# Nanobody substitutions at a strand and helix of a Xanthomonadaceae HMA domain

A leucine on a β-strand marked the site addressed on the target, an HMA domain-containing protein from Xanthomonadaceae. Nearby lay a helix bearing acidic side chains.

Target sequence: MTQFRISLSGTAPDLQVLEDALQDADPSVLLDIEPLSRVLRISTLLDEHSLLPALGRGGLSISAAQLERVPSECCGGCGG

Starting nanobody (VHH): QVQLQESGGGLVEAGGSLRLSCLGSGLTISGYPIGWFRQAPGKEREFVASIGSSGRRTNYADSVKGRFTISRDNAKNTVYLQMSSLKPEDTAVYYCAGFLGRYPLVWGQGTQVTVSS

The predicted pose of the binder on its target:
Amino acid sequence: MTQFRISLSGTAPDLQVLEDALQDADPSVLLDIEPLSRVLRISTLLDEHSLLPALGRGGLSISAAQLERVPSECCGGCGG
Amino acid sequence: QVQLQESGGGLVEAGGSLRLSCLGSGLTISGYPIGWFRQAPGKEREFVASIGSSGRRTNYADSVKGRFTISRDNAKNTVYLQMSSLKPEDTAVYYCAGFLGRYPLVWGQGTQVTVSS
């Protein structure tokens, strides 16, 4: 599972349309728009190459530069 | 603090049934998409089922279609995974996860399901 972040400028996309398009490509997808920052968050098995076309089918056409891959969660400072 | 807590796991014979629960605490989880995932020892975590933010949409991995049903009960702040016709291949730790208005994705601690042959 890989997490991606997309900073939205302007009008927020329709999450149901995005969910439909992404779920056609990857039924495991989870997505949400973080309310304070207006960031679209996506957890998926798709890579960037597959994710961008699926987003476009869902009405969100963005470039690869706008798609931020989130590094794996690191808890190096937590466990001591 | 927002947490997800899984429960309902245990040992069950092949062909048996279990119902897993994913309880939200610290925040109402209704209106957020919730997914169930599982991880067997030595394997990567895999998708099992999800329920969408509207509560009407459900998705399942091909390996569990027709056997597992995801549902939600907003009055109890809980998402359920009803598992039927269980197979030894379903043995894993089961996790629920969701964004819940937070970054990173919130995961529960997991509940062990063991299916004996």

Residues were numbered sequentially along each chain, without an antibody scheme. All structures and binding effects came from computation rather than measurement.

Initially, the binder's F37 and F99 lay against that leucine, target L30, and its F47 covered target P27 and S28. Binder R57 formed salt bridges with E19 and D20 on the target helix. Each trial was compared with the baseline, the best design up to that point.

## 1. S50D

As a result of S50D, predicted affinity was lost. This CDR2 serine had only grazed target P27, and the aspartate variant could not be placed reliably on the target. A charge may have been poorly tolerated beside the proline. The baseline was unchanged.

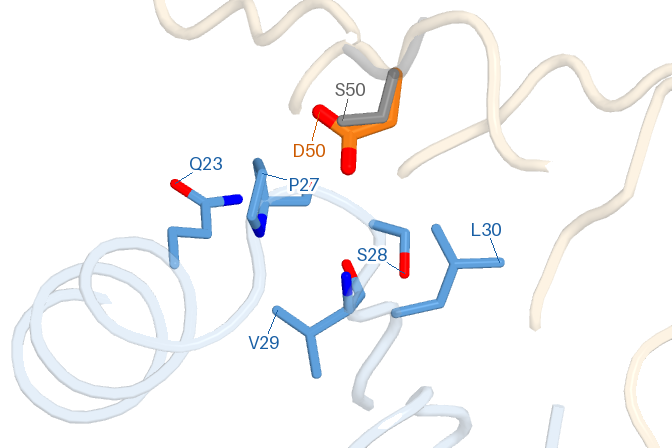
S50D laid onto the earlier design's pose near target P27, S28 and L30, with the old side chain gray, the new one orange and target residues blue. Here and below, any dashes link polar atoms that lie close in one sampled model; the text goes by what most predictions agree on, which may be fewer bonds.

## 2. P33I

For this binder, P33I greatly helped predicted binding. The CDR1 proline had scarcely reached target L30 and L31, whereas isoleucine rested against both and against E19, probably burying more nonpolar surface. Binder S50 gained a hydrogen bond to the target P27 backbone, and binder S53 bonded to target Q16 and E19, although binder N59 lost its bond to target Q23. P33I entered the baseline.

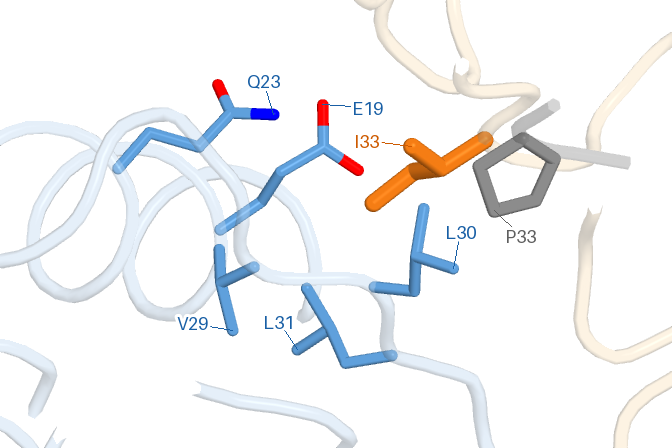
P33I with target E19, L30 and L31.

## 3. I33Y

Variant I33Y was predicted to be a severely compromised binder. Isoleucine had fitted against target E19, L30 and L31, but tyrosine left the complex without a dependable arrangement. The rigid ring was perhaps too large for the space between helix and strand. I33 was retained.

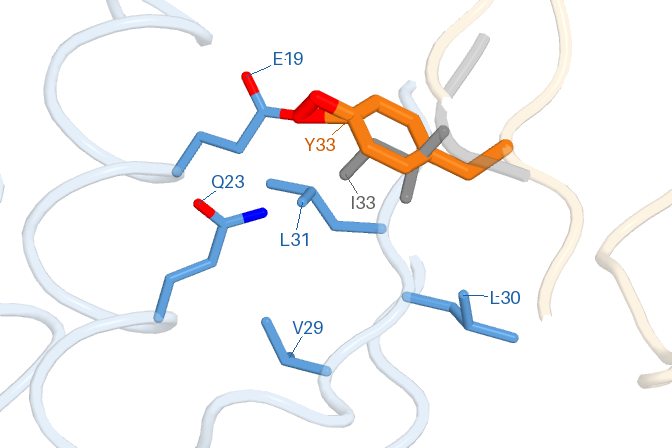
I33Y with target E19, Q23, L30 and L31.

## 4. G101A

With G101A, predicted binding improved. Glycine and alanine made the same backbone hydrogen bond from CDR3 to target R41, while binder N59 recovered its bond and side-chain contact with target Q23. The local contacts did not explain the gain, though alanine may have stiffened the loop. The substitution was carried forward.

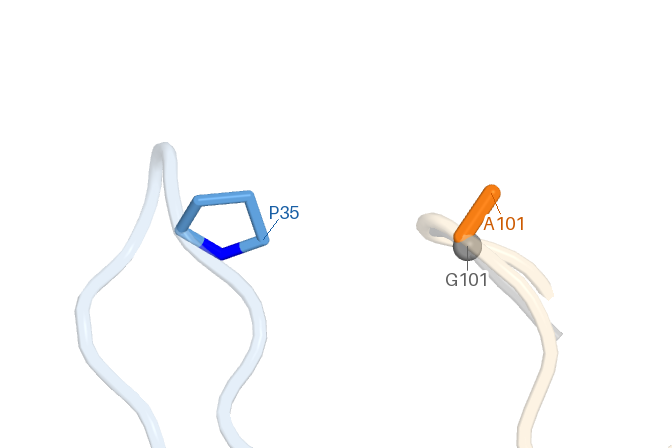
G101A beside target P35.

## 5. F99N

F99N resulted in a large loss of predicted affinity. The CDR3 phenylalanine had spanned target Q3, L30, L31, D32, R41, I42 and S43. Asparagine hydrogen-bonded to Q3, S43 and the L30 backbone but no longer lay against R41 or I42, and binder N59 disengaged from target Q23. The new polar bonds apparently could not replace the ring's broad coverage, and F99 was kept.

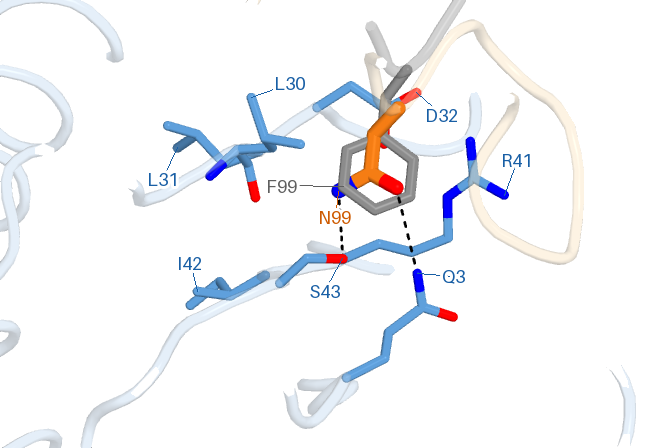
F99N with target Q3, L30, R41, I42 and S43.

## 6. L100F

In this binder, L100F was predicted to be binding-neutral. Leucine had brushed target R41, and phenylalanine brushed both R41 and D32. Neither CDR3 side chain appeared to bury much surface against the target. The baseline kept L100.

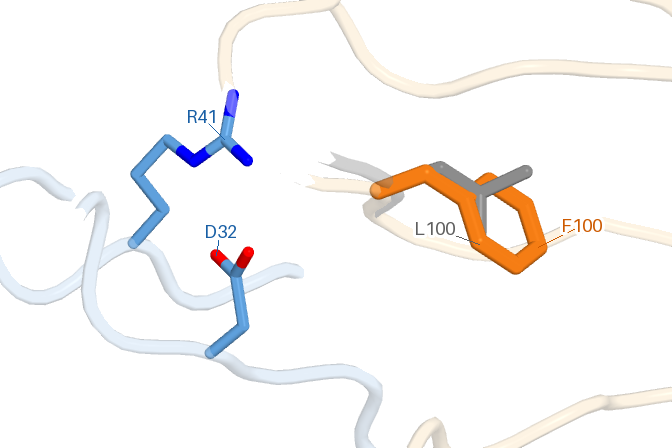
L100F near target D32 and R41.

## 7. R57K

Variant R57K behaved as a weaker binder in the prediction. The CDR2 arginine had formed salt bridges with target D20 and D24 and hydrogen bonds with Q23 and the D20 backbone. Lysine kept only the D20 bridge and contact with Q23. Charge alone seemed insufficient, since arginine's broad guanidinium group can serve several partners at once. R57 remained.

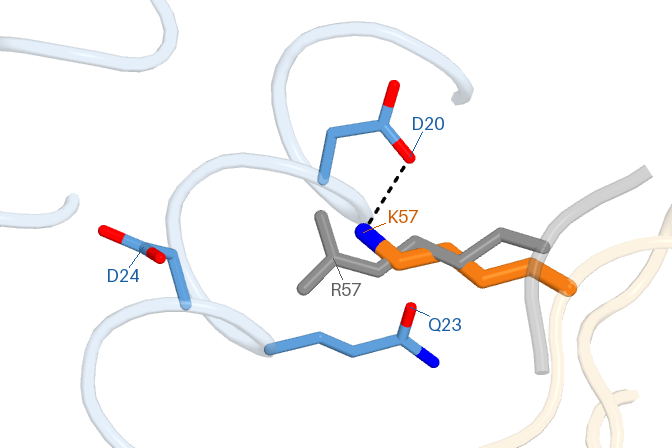
R57K with target D20, Q23 and D24.

## 8. Y32K, R102G and Y103E

When Y32K, R102G and Y103E were combined, predicted binding suffered. In CDR1, K32 turned a faint contact with target D32 into a salt bridge. In CDR3, G102 largely gave up arginine's contact with target E34, and E103 preserved the backbone bond to target R41, while binder A101 lost its own. The loss could not be assigned to any one substitution, and none was adopted.

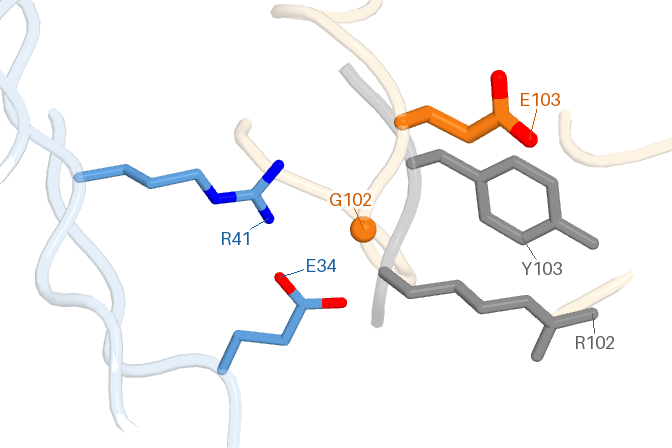
R102G and Y103E with target E34 and R41.

## 9. I33H

As a result of I33H, predicted affinity fell sharply. Histidine still met target L30 and L31 but exchanged contact with E19 for a hydrogen bond and contact with Q23. Binder S50 lost its bond to the target P27 backbone. A polar ring probably suited the leucine-lined space less well than an aliphatic chain, and I33 stayed.

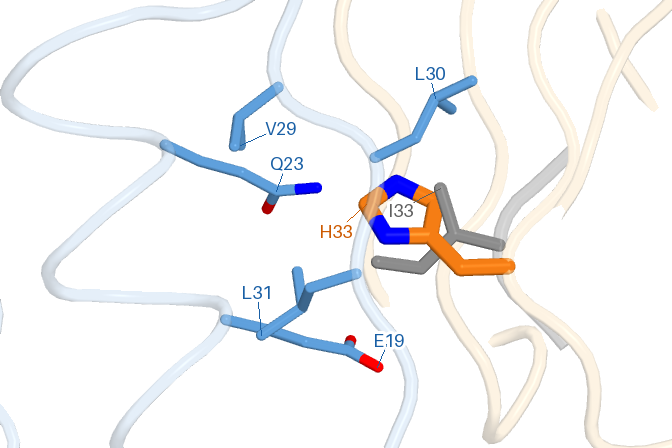
I33H with target E19, Q23, L30 and L31.

## 10. G35F, L100Y and P104S

Together, G35F, L100Y and P104S greatly hindered predicted binding. Binder G35 had been in marginal contact with target L30, as had binder L100 and P104 with target R41. No credible complex emerged for the variant. Crowding by the ring at position 35 or loosening of CDR3 without its proline were possible causes, neither tested alone. The baseline stood.

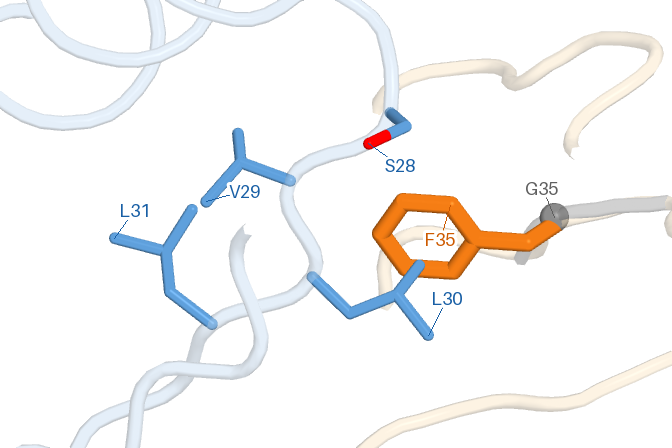
G35F laid onto the earlier design's pose near target S28, V29, L30 and L31.

## 11. R57K, R102Y and Y103H

The variant carrying R57K, R102Y and Y103H was modelled as a poorer binder. K57 bridged to target D24 but lacked arginine's D20 bridge and hydrogen bonds. Y102 shifted contact from target E34 to P35 and L36, and H103 kept the backbone bond to target R41. R57K had been unfavorable alone and may have accounted for the decline. The set was discarded.

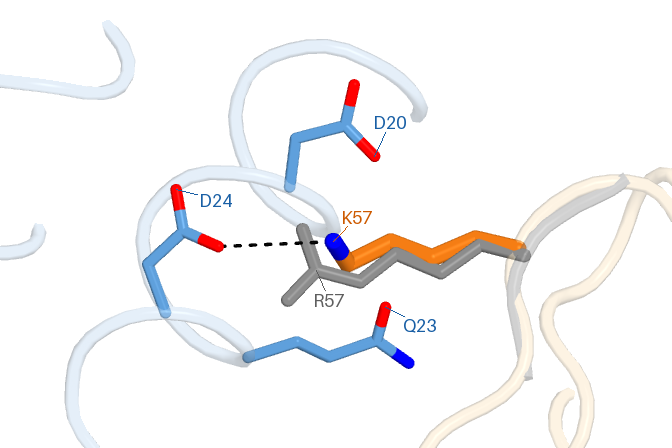
R57K with target D20, Q23 and D24.

## 12. L105M

In the case of L105M, predicted binding suffered. The CDR3 leucine had skimmed target Q3, L30 and S43, whereas methionine settled against L30 alone. That closer contact offered no clear explanation for the decline. L105 was retained.

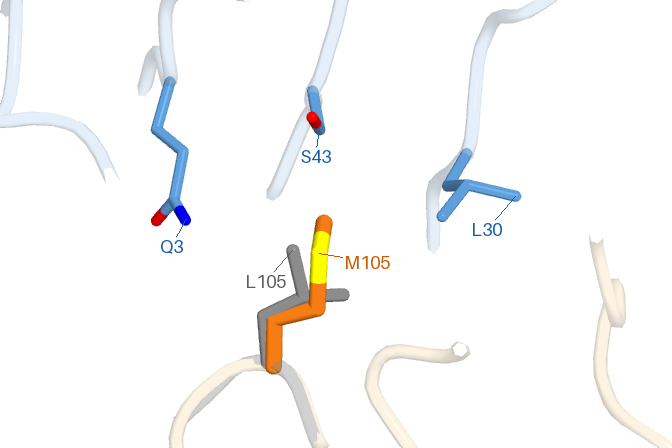
L105M with target Q3, L30 and S43.

## 13. Y32S, F99L and R102S

As a result of Y32S, F99L and R102S, much predicted affinity was lost. The serines at 32 and 102 hydrogen-bonded to target D32 and E34, respectively, and L99 kept phenylalanine's partners except D32. Elsewhere, binder F37 left target L30, and binder R57 lost its salt bridge to target D20 and its bond to Q23, while binder R56 took up D20. These shifts suggested altered seating, attributable to no single substitution. The baseline was unchanged.

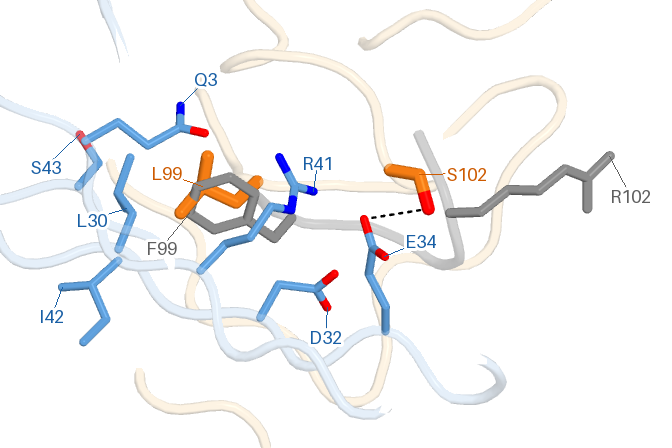
F99L and R102S with target L30, D32, E34 and R41.

## 14. F99Q

For this binder, F99Q hindered predicted binding. Glutamine lay against target L30, L31, D32 and R41 and hydrogen-bonded to S43, but lost Q3 and I42. Binder L105 closed onto target L30 and S43, while binder N59 lost its bond to target Q23. Greater reach may explain why glutamine cost less than asparagine. F99 remained.

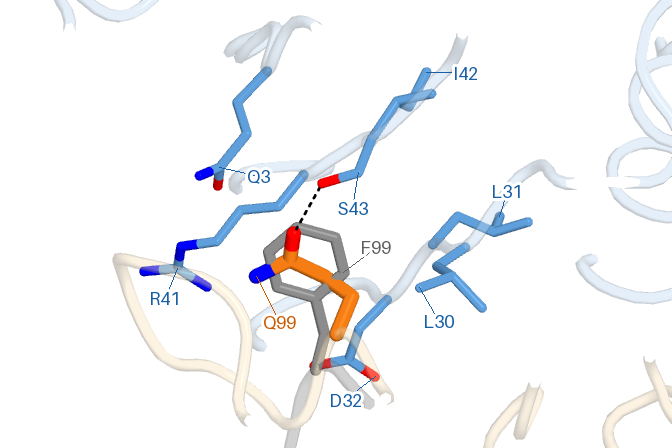
F99Q with target Q3, L30, R41, I42 and S43.

## 15. G52L, N59R and F99Y

Variant G52L/N59R/F99Y was computed to be a much weaker binder. In CDR2, L52 pressed against target E19, which glycine had hardly reached, and R59 added a salt bridge to target D24 but left P27. Y99 kept most ring contacts and hydrogen-bonded to target Q3 and the I42 and S43 backbone. However, binder S50 and S53 lost their bonds to target P27 and E19, respectively. CDR2 may have been displaced, though the cause was not isolated. None was carried forward.

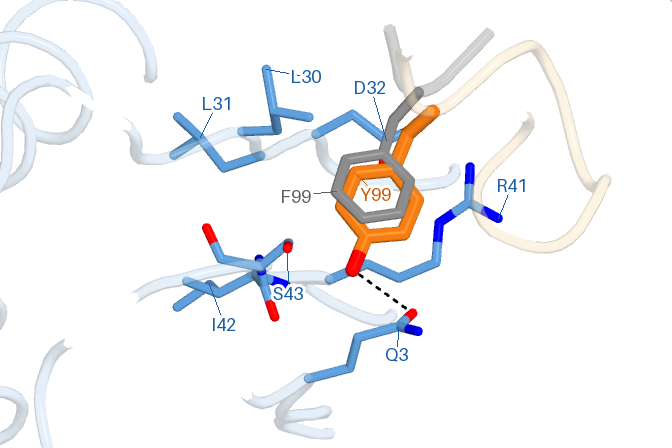
F99Y with target Q3, L30, I42 and S43.

## 16. S53G, S54N and R102I

With S53G, S54N and R102I, predicted binding declined. Both CDR2 serines had hydrogen-bonded to target Q16, and S53 also to E19, but neither replacement held a lasting contact. I102 only grazed target E34, where arginine had rested, and binder S50 lost its bond to target P27. Weaker attachment to the helix was a plausible but unseparated cause. The baseline stood.

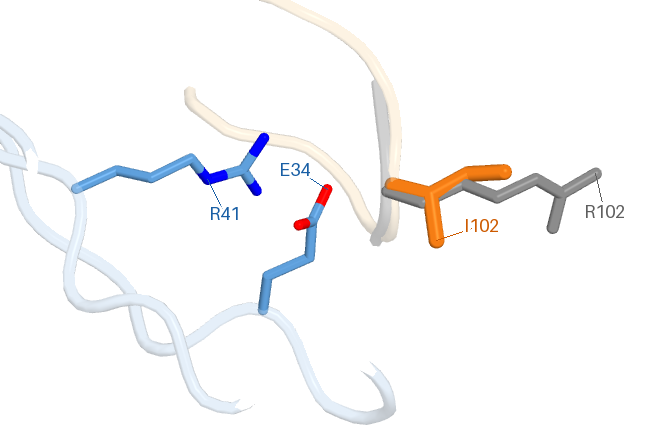
R102I near target E34 and R41.

## 17. I29L, L100F and R102G

As a result of I29L, L100F and R102G, predicted affinity was gained. Binder position 29 in CDR1 stayed clear of the target with either residue. F100 made a backbone hydrogen bond to target R41 as binder A101 lost its own, and G102 replaced arginine's contact with target E34 by a backbone bond. CDR3 may have settled into a better conformation. L100F had been neutral alone and R102G had appeared in an unfavorable set, so credit belonged only to the combination, which entered the baseline.

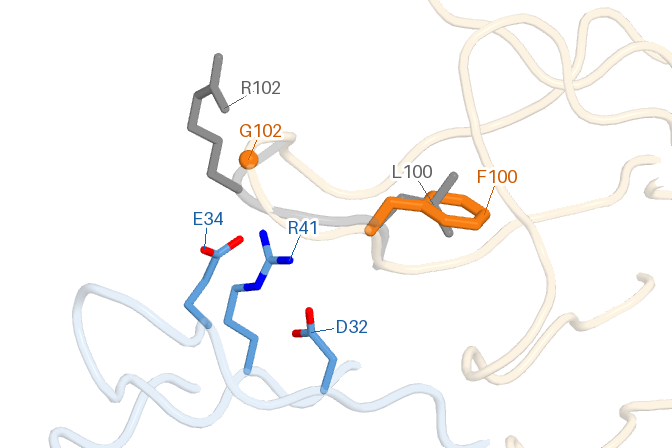
L100F and R102G with target D32, E34 and R41.

## 18. I33M

For this binder, I33M was neutral for predicted binding. Methionine preserved the contacts with target E19, L30 and L31 and also reached Q23, while binder S54 bonded to target Q16. A flexible nonpolar chain seemed to fill the space about as well as isoleucine, which was retained.

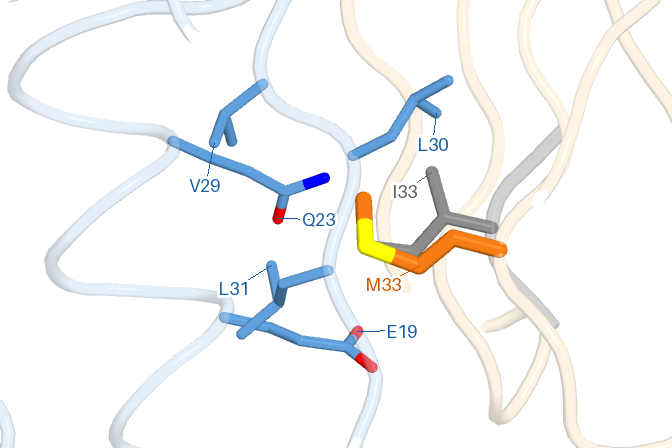
I33M with target E19, Q23, L30 and L31.

## 19. I33L

Variant I33L was predicted to bind about as well as the baseline. Leucine met target E19 and L30 but not L31, and binder S50 lost its bond to the target P27 backbone. Aliphatic character appeared to matter more than exact branching. The baseline kept I33.

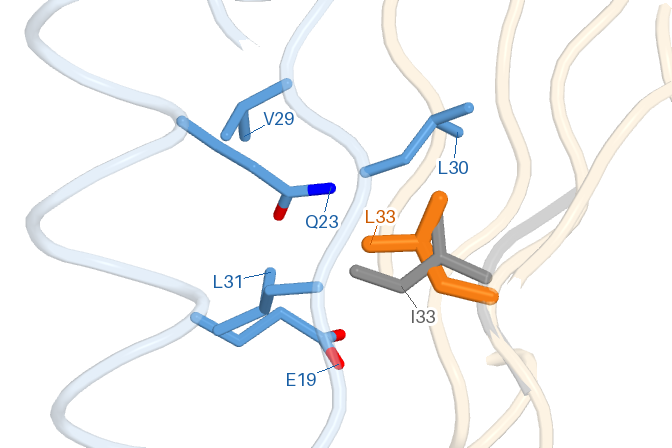
I33L with target E19, L30 and L31.

## Final design and target preferences

The best design came from trial 17 and carried I29L, P33I, L100F, G101A and R102G. It was predicted to bind far better than the starting nanobody, with a confidently modelled interface.

Final sequence: QVQLQESGGGLVEAGGSLRLSCLGSGLTLSGYIIGWFRQAPGKEREFVASIGSSGRRTNYADSVKGRFTISRDNAKNTVYLQMSSLKPEDTAVYYCAGFFAGYPLVWGQGTQVTVSS

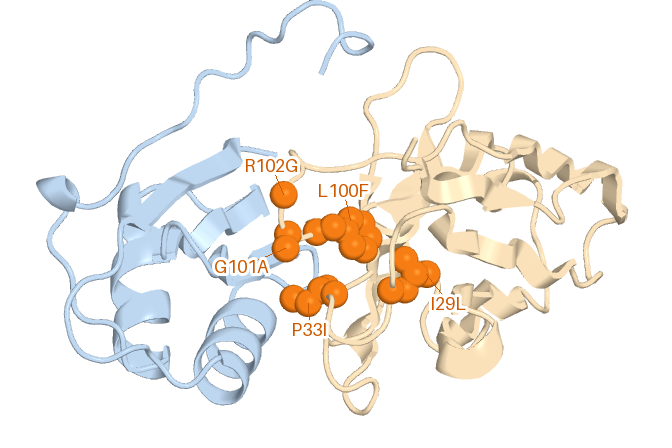
The final complex, with the target pale blue, the binder pale orange and side chains differing from the start as orange spheres.

The predictions favored nonpolar coverage around target L30. This came from a medium-sized aliphatic residue at binder position 33 (isoleucine, leucine or methionine) and phenylalanine at 99, supported by framework F37 and F47, which were never varied. On the target helix, they favored arginine at binder position 57 facing D20, Q23 and D24, with the small polar S53 and N59 bonding to E19 and Q23. Binder S50 bonded to the neighboring target P27 backbone. CDR3 held target R41 and E34 through the backbone of F100, G102 and Y103, with A101 against target P35, so loop shape probably mattered more there than side-chain charge.

The predictions disfavored proline, tyrosine or histidine at binder position 33, amide side chains at 99, aspartate at 50, lysine at 57 and methionine at 105. New hydrogen bonds or salt bridges did not make up for disturbing the nonpolar center or the attachment to the helix.